Side-chain replacements in a nanobody directed at an actinomycete carrier domain

The nanobody covered a largely hydrophobic, mostly helical surface and its adjoining loops on the target, a carrier domain-containing protein from Actinomycetes. All structures were computed rather than measured, so every effect on binding should be read as a prediction.

Target sequence: MSTTEQVHSPEEIRANLAEFVEQQTKSAVATDLDLFGSGLVSSLFALQLVVHVETAFGVAVQGADLKLDNFRTIDAITDLVVRLRA

Starting nanobody sequence: DVQLVESGGGLVQPGGSLRLSCAASGFTFSGSIMGWFRQAPGKEREFIGAIFPNRRHPFYAISEKGRFTISRDNSKNTLYLQMNSLRPEDTAVYYCAKFDASLNFNDEDVAYWGQGTLVTVSS

A model of the two together, with the target as the first chain:
């Protein structure tokens, strides 16, 4: 089960995140769009992103990584996931 | 019945510290996502951060250079907000919040609010 988890490519991570954001916001977004600064979503959405990232990619977001700036763009979240799985 | 009662607010000088408390009852505190918000005069309510039931590190929505620390004591059903190096712009009513267990972050993200506690930082 957990020992057979696939390592997602950055492209697969971005696609998953884009789909998640589109489902929640009903808007397709660029991967470099500031989700919170643009007003597309509130900072509360970041809590939902934390949960999604952990379940979809099998990573744990803890300590200093558990901060808003890591969830500001799809690109930032992708970079976070790549770092956490290493 | 869910109850959230904030305390610890007051008047403090710039550079000072305050510890806010939120006494919780009427639900399983240790299994809940809990958080803090604040509302400055004439402003929208601002999310400060939250703490998950199954981890010790809080999520912070504001970048206050580590001045604010959220913690919980499950044995006392109490949520805390430690505020250090306070500034006049921190003047606000501070609210404790219980998030919906479903984690459906639409208009129902916060299931229950406390009454708030006023923090005034003199300029």

Residues were numbered sequentially along each chain, with no antibody numbering scheme. Each round altered the incumbent, meaning the best design up to that point, and was compared with it.

Round 1 made the replacement F59G in the binder's CDR2, where the phenylalanine had rested against target residues A46, L47, V50, L66, K67 and L68. Basically, F59G pushed predicted binding downward, and the starting design remained the incumbent. The variant could not be placed reliably on the target. Glycine has no side chain, so it probably left bare the broad patch that the ring had covered.

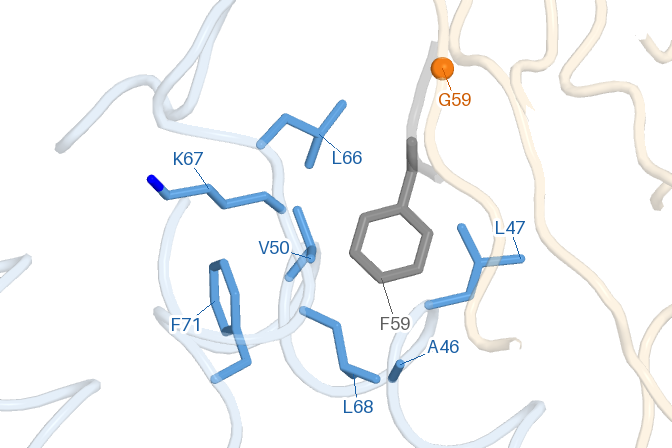
Binder replacement F59G, with the old side chain in gray, the new residue in orange and target residues A46, L47, V50, L66, K67, L68 and F71 in blue. These views use one predicted model apiece and draw its polar contacts as dashes; a bond that most other predictions lack is treated as absent in the text.

Round 2 combined F59V, on the same patch, with L103E in CDR3, where the leucine had touched target V51. The variant was expected to show far weaker binding than the incumbent and was set aside. Its pose was uncertain. Valine may have been too short to stand in for the ring, and glutamate may have put a charge against a nonpolar surface, but the two effects could not be separated.

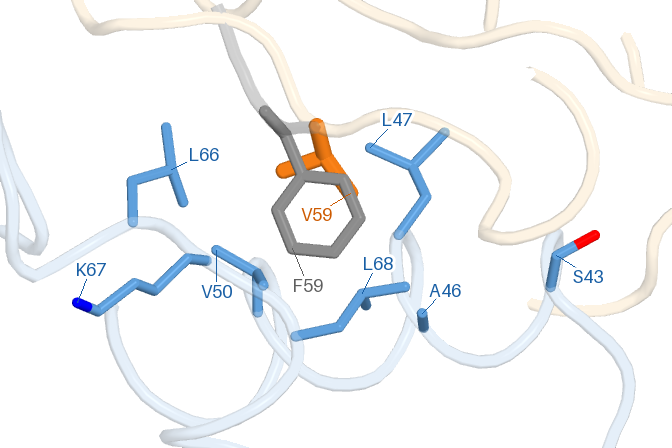
Binder replacement F59V, with target residues S43, A46, L47, V50, L66, K67 and L68.

Round 3 introduced A50I in CDR2, where the alanine's methyl group had sat against target L47. On this prediction, A50I would make binding much weaker, so alanine stayed. No dependable pose emerged. A likely explanation was that the space beside target L47 could not hold a larger, branched side chain.

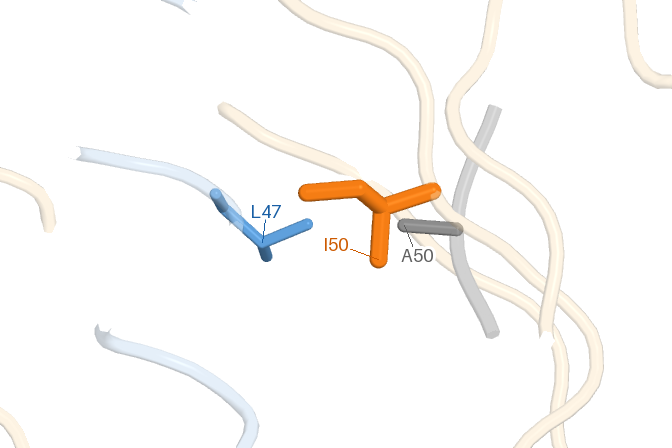
Binder replacement A50I beside target L47.

Round 4 tested H57Y in CDR2, where the histidine had lain against G63 in a target loop. Where H57Y was made, the binder's computed affinity was roughly preserved, and the incumbent stood. Tyrosine also lay against G63, suggesting that either flat ring could cover the backbone exposed at this glycine.

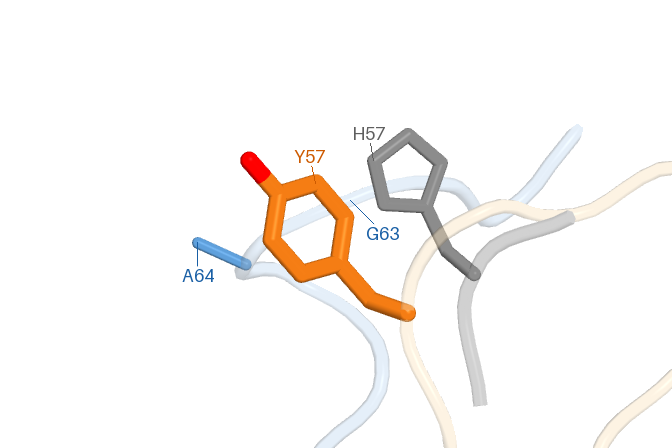
Binder replacement H57Y, with target residues G63 and A64.

Round 5 made A50H, again replacing the alanine next to target L47. In essence, A50H pushed modelled binding sharply downward and was not kept. The model gave no trustworthy placement. Histidine is both bulkier and more polar than alanine, but the similar result with nonpolar isoleucine pointed to size as the shared problem.

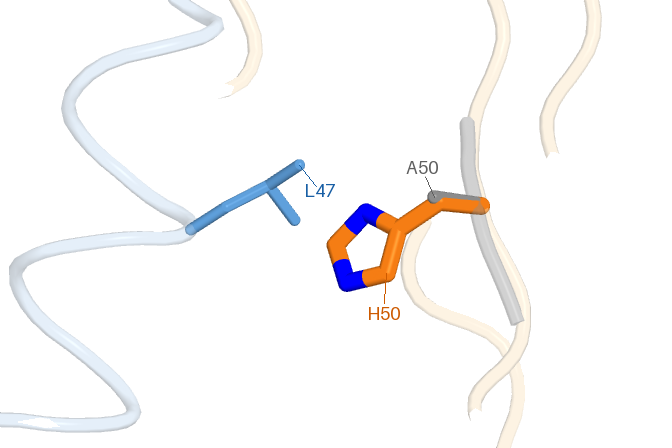
Binder replacement A50H, laid onto the earlier design's pose, beside target L47.

Round 6 introduced F99I in CDR3, whose phenylalanine had contacted target L44 and L47. The F99I variant was predicted to show stronger binding than the incumbent and took its place. Isoleucine only grazed the same two leucines, so the contacts did not explain the gain. A smaller hydrophobic side chain may have let neighboring residues settle more comfortably.

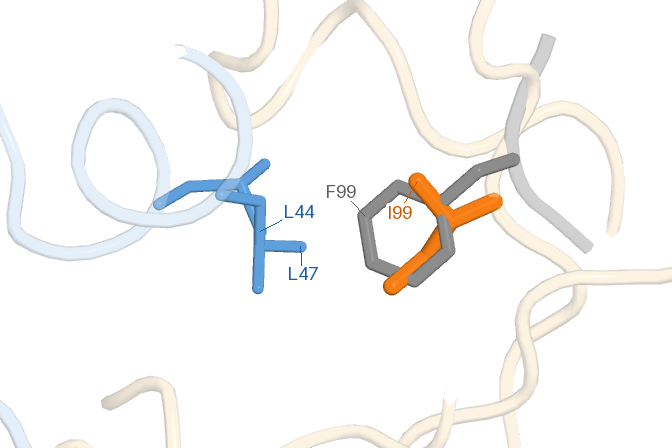
Binder replacement F99I, with target residues L44 and L47.

Round 7 added N106I to the design carrying F99I. This CDR3 asparagine had made only glancing contact with target S42 and L44. On this prediction, N106I would make binding little different, and it was not carried forward. Isoleucine merely brushed S42, so the added hydrophobic surface apparently found little to bury itself against.

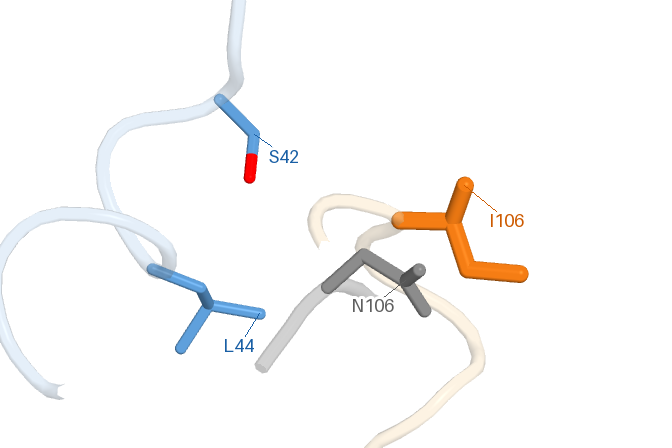
Binder replacement N106I, with target residues S42 and L44.

Round 8 made R55K in CDR2. The arginine had formed a salt bridge with target E54 and a hydrogen bond to the backbone of target V61. Where R55K was made, predicted affinity climbed, and the variant became the incumbent. Lysine retained both polar interactions and also lay against target L66. Its slimmer end may have fitted the site better while still offering E54 a positive charge.

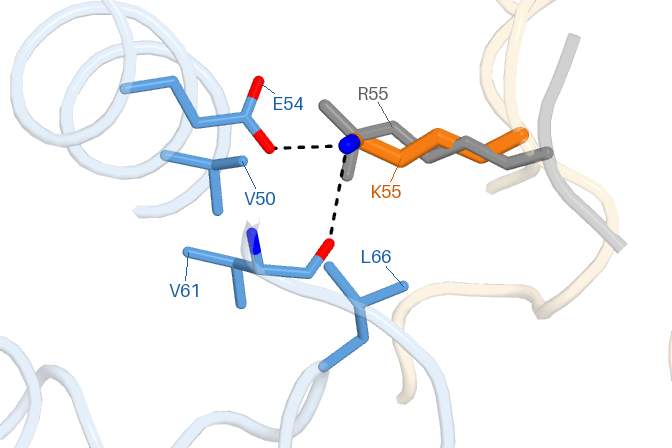
Binder replacement R55K, with target residues V50, E54, V61 and L66.

Round 9 tested A50L on the design carrying F99I and R55K, in which the alanine still touched target L47. Basically, A50L drove predicted binding far downward, and the incumbent was retained. The variant had no well-defined pose. Leucine branches farther from the backbone than isoleucine yet fared similarly, which supported a limit on volume at this position.

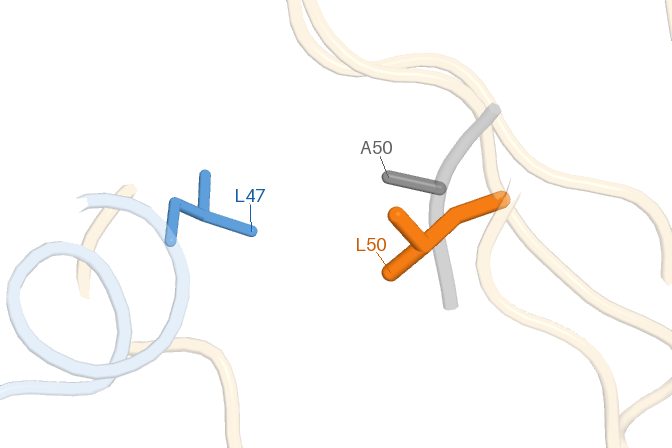
Binder replacement A50L beside target L47.

Round 10 introduced K55T, replacing the lysine that engaged target E54, V61 and L66. The K55T variant was expected to bind far more weakly than the incumbent and was dropped. Threonine held no lasting contact with the target. Binder F105 gained a contact with target Q48, but binder H57 lost a hydrogen bond to the G63 backbone, binder F59 lost contact with target F71, and binder Y60 lost a backbone hydrogen bond with target L66. The long, charged lysine therefore seemed to steady the neighboring stretch of the binder against the target loop.

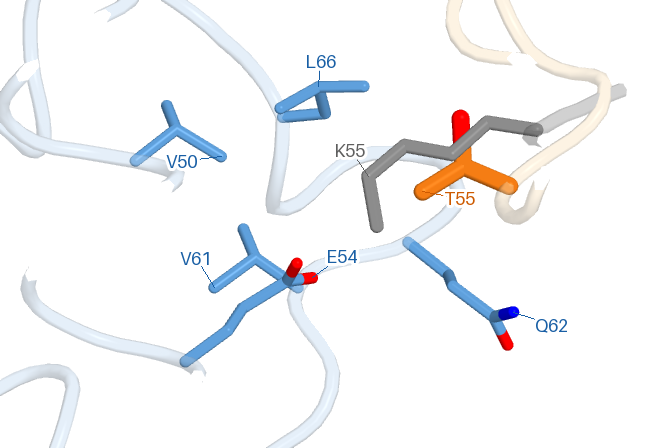
Binder replacement K55T, with target residues V50, E54, V61, Q62 and L66.

Round 11 made F52L in CDR2, where the ring had pressed against target L47 and V50. On this prediction, F52L would make binding weaker, so phenylalanine stayed. Leucine only skimmed target L47, V50 and V51, and binder H57 lost its hydrogen bond to target G63. Hydrophobic character was probably insufficient here without the reach of the ring.

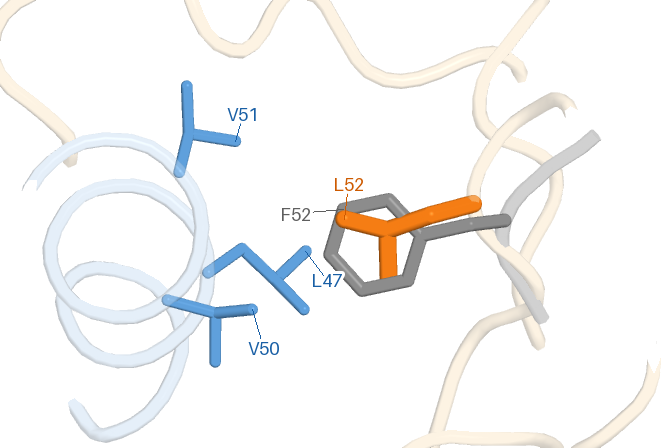
Binder replacement F52L, with target residues L47, V50 and V51.

Round 12 paired F59T with F105Y in CDR3. In the incumbent, F59 had covered target A46, L47, V50, L66, K67, L68 and F71, while F105 had met target Q24, T25, V41 and F45. Where both replacements were made, computed affinity fell steeply, and neither was kept. The complex could not be modelled with confidence. A small, polar threonine plausibly suited the hydrophobic patch poorly, although the tyrosine's added hydroxyl could also have contributed.

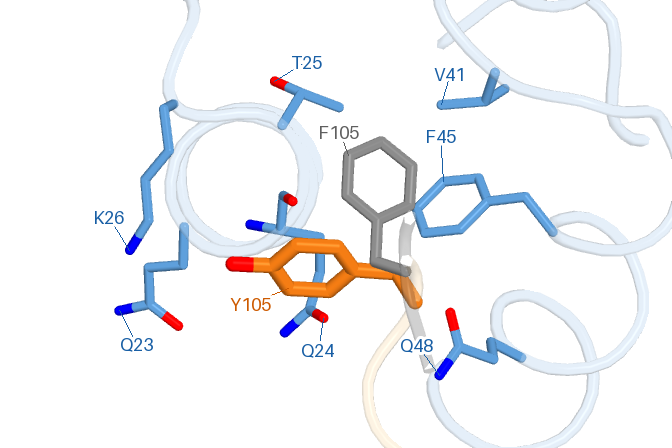
Binder replacement F105Y, laid onto the earlier design's pose, with target residues including Q24, T25, V41 and F45.

Round 13 combined F52M and F59L, replacing the ring on target L47 and V50 and the ring on the adjacent broad patch. In short, the pair pushed predicted binding downward and was set aside. Methionine retained L47 and V50, whereas leucine kept target A46, L47, L66 and K67 but lost V50, L68 and F71. Binder F47 also lost contact with target L47, and the hydrogen bonds from binder H57 and Y60 to target G63 and L66 disappeared. Reduced coverage at position 59 was a plausible cause, though neither replacement was tested alone.

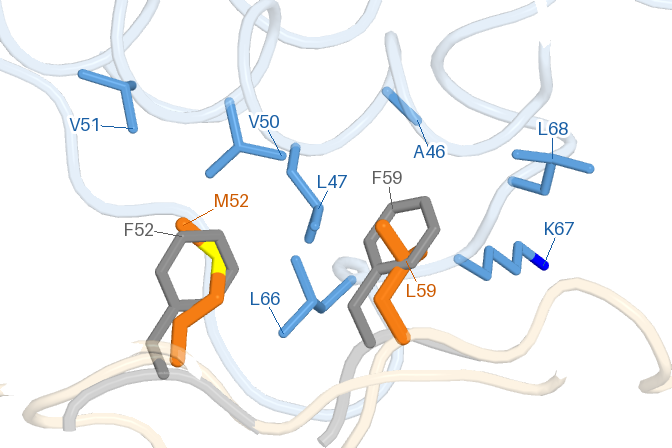
Binder replacements F59L and F52M, with target residues A46, L47, V50, V51, L66, K67 and L68.

Round 14 joined I33L in CDR1 with S102D in CDR3. The isoleucine had lightly touched target L47, and the serine had just reached target Q48. The variant was predicted to show stronger binding than the incumbent, and both replacements were carried forward. L33 still only grazed L47 and D102 made no persistent target contact, but binder F52 now also rested on target V51. An indirect adjustment of packing seemed possible, and neither replacement could be credited individually.

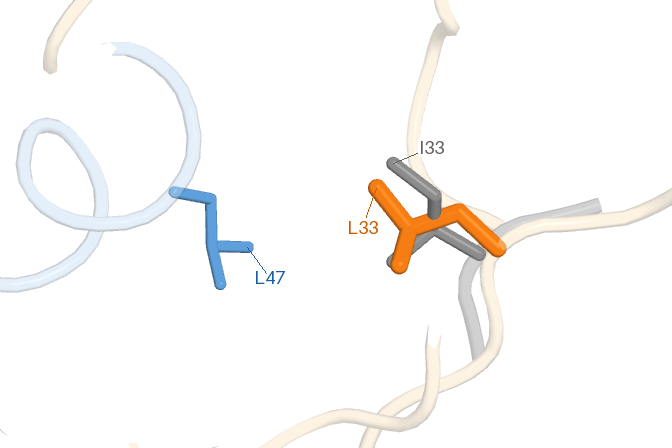
Binder replacement I33L beside target L47.

Round 15 combined K55A and L103V. The lysine had engaged target E54, V61 and L66, while the leucine by then only brushed target Q48. On this prediction, the pair would make binding much weaker, and the incumbent stood. Valine kept the faint Q48 contact, but alanine had no stable partner. Binder H57 lost its hydrogen bond to target G63, and binder Y60 lost its backbone bonds with target L66 and L68. The resemblance to K55T suggested loss of the lysine as a cause, without excluding a contribution from L103V.

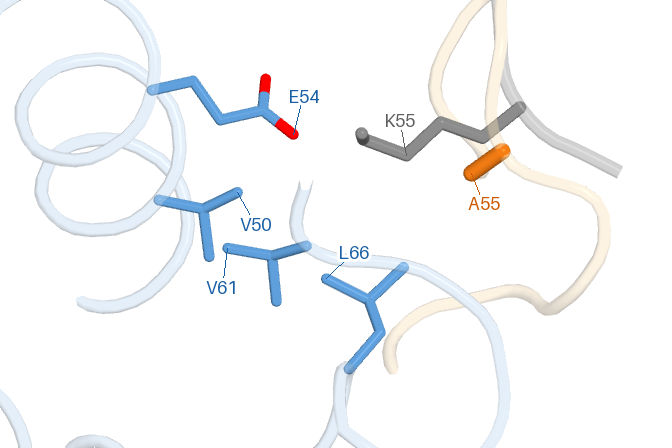
Binder replacement K55A, with target residues V50, E54, V61 and L66.

Round 16 repeated H57Y, now in a design whose histidine both lay against target G63 and hydrogen-bonded to its backbone. Where H57Y was made, predicted affinity was again about preserved, and histidine was retained. Tyrosine kept the packing without the hydrogen bond, implying that this bond contributed little or that the larger ring compensated for it.

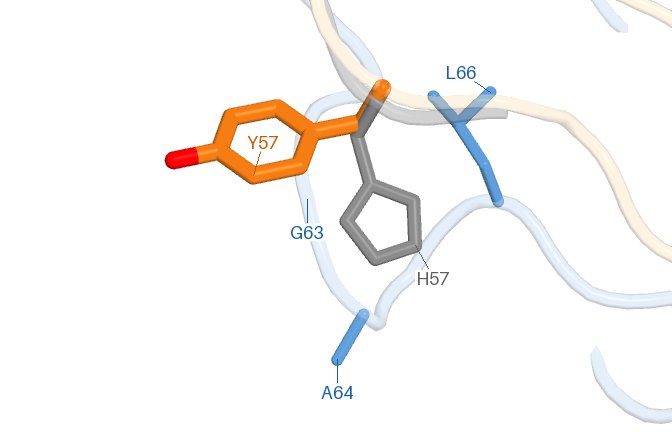
Binder replacement H57Y, with target residues G63, A64 and L66.

The best design overall was that of round 14, carrying I33L, R55K, F99I and S102D. It was predicted to bind far better than the starting design, and its interface was modelled with confidence.

Final nanobody sequence: DVQLVESGGGLVQPGGSLRLSCAASGFTFSGSLMGWFRQAPGKEREFIGAIFPNKRHPFYAISEKGRFTISRDNSKNTLYLQMNSLRPEDTAVYYCAKIDADLNFNDEDVAYWGQGTLVTVSS

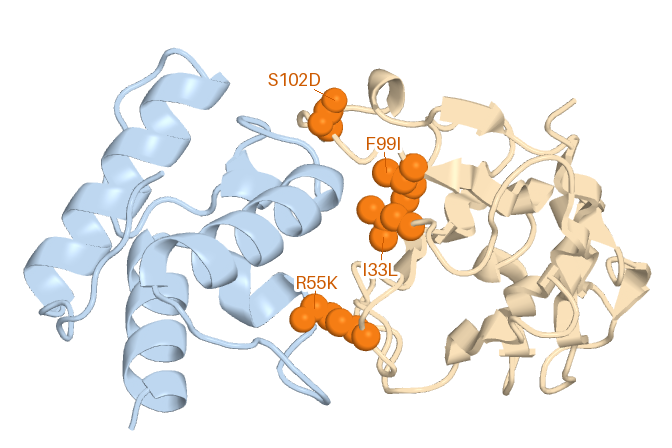
The whole final complex, with the target in pale blue, the binder in pale orange and the side chains that differ from the start as orange spheres.

Taken together, the predictions favored a closely fitted hydrophobic surface around target L44, L47 and V50. Binder F59 covered the broadest patch and F52 lay across target L47, V50 and V51, and every variant lacking either ring fared worse. The binder's framework residues F37 and F47, which were never varied, met target L44, while binder F105 lay on target F45 and made a backbone hydrogen bond to S42. Added bulk was not generally rewarded, since isoleucine was preferred to phenylalanine at binder position 99 and alanine to every larger residue tried at position 50.

Beside this patch, the predictions favored a long, positively charged side chain at binder position 55, with lysine ahead of arginine. It paired with target E54 and appeared to support the backbone bonds from binder Y60 to target L66 and L68. Binder position 57 accepted histidine or tyrosine, position 106 accepted asparagine or isoleucine, and L33 and D102 were favored as a pair. The changes to avoid, on these predictions, were enlarging binder residue 50, removing the aromatic rings at 52 and 59, and placing a short, uncharged residue at 55.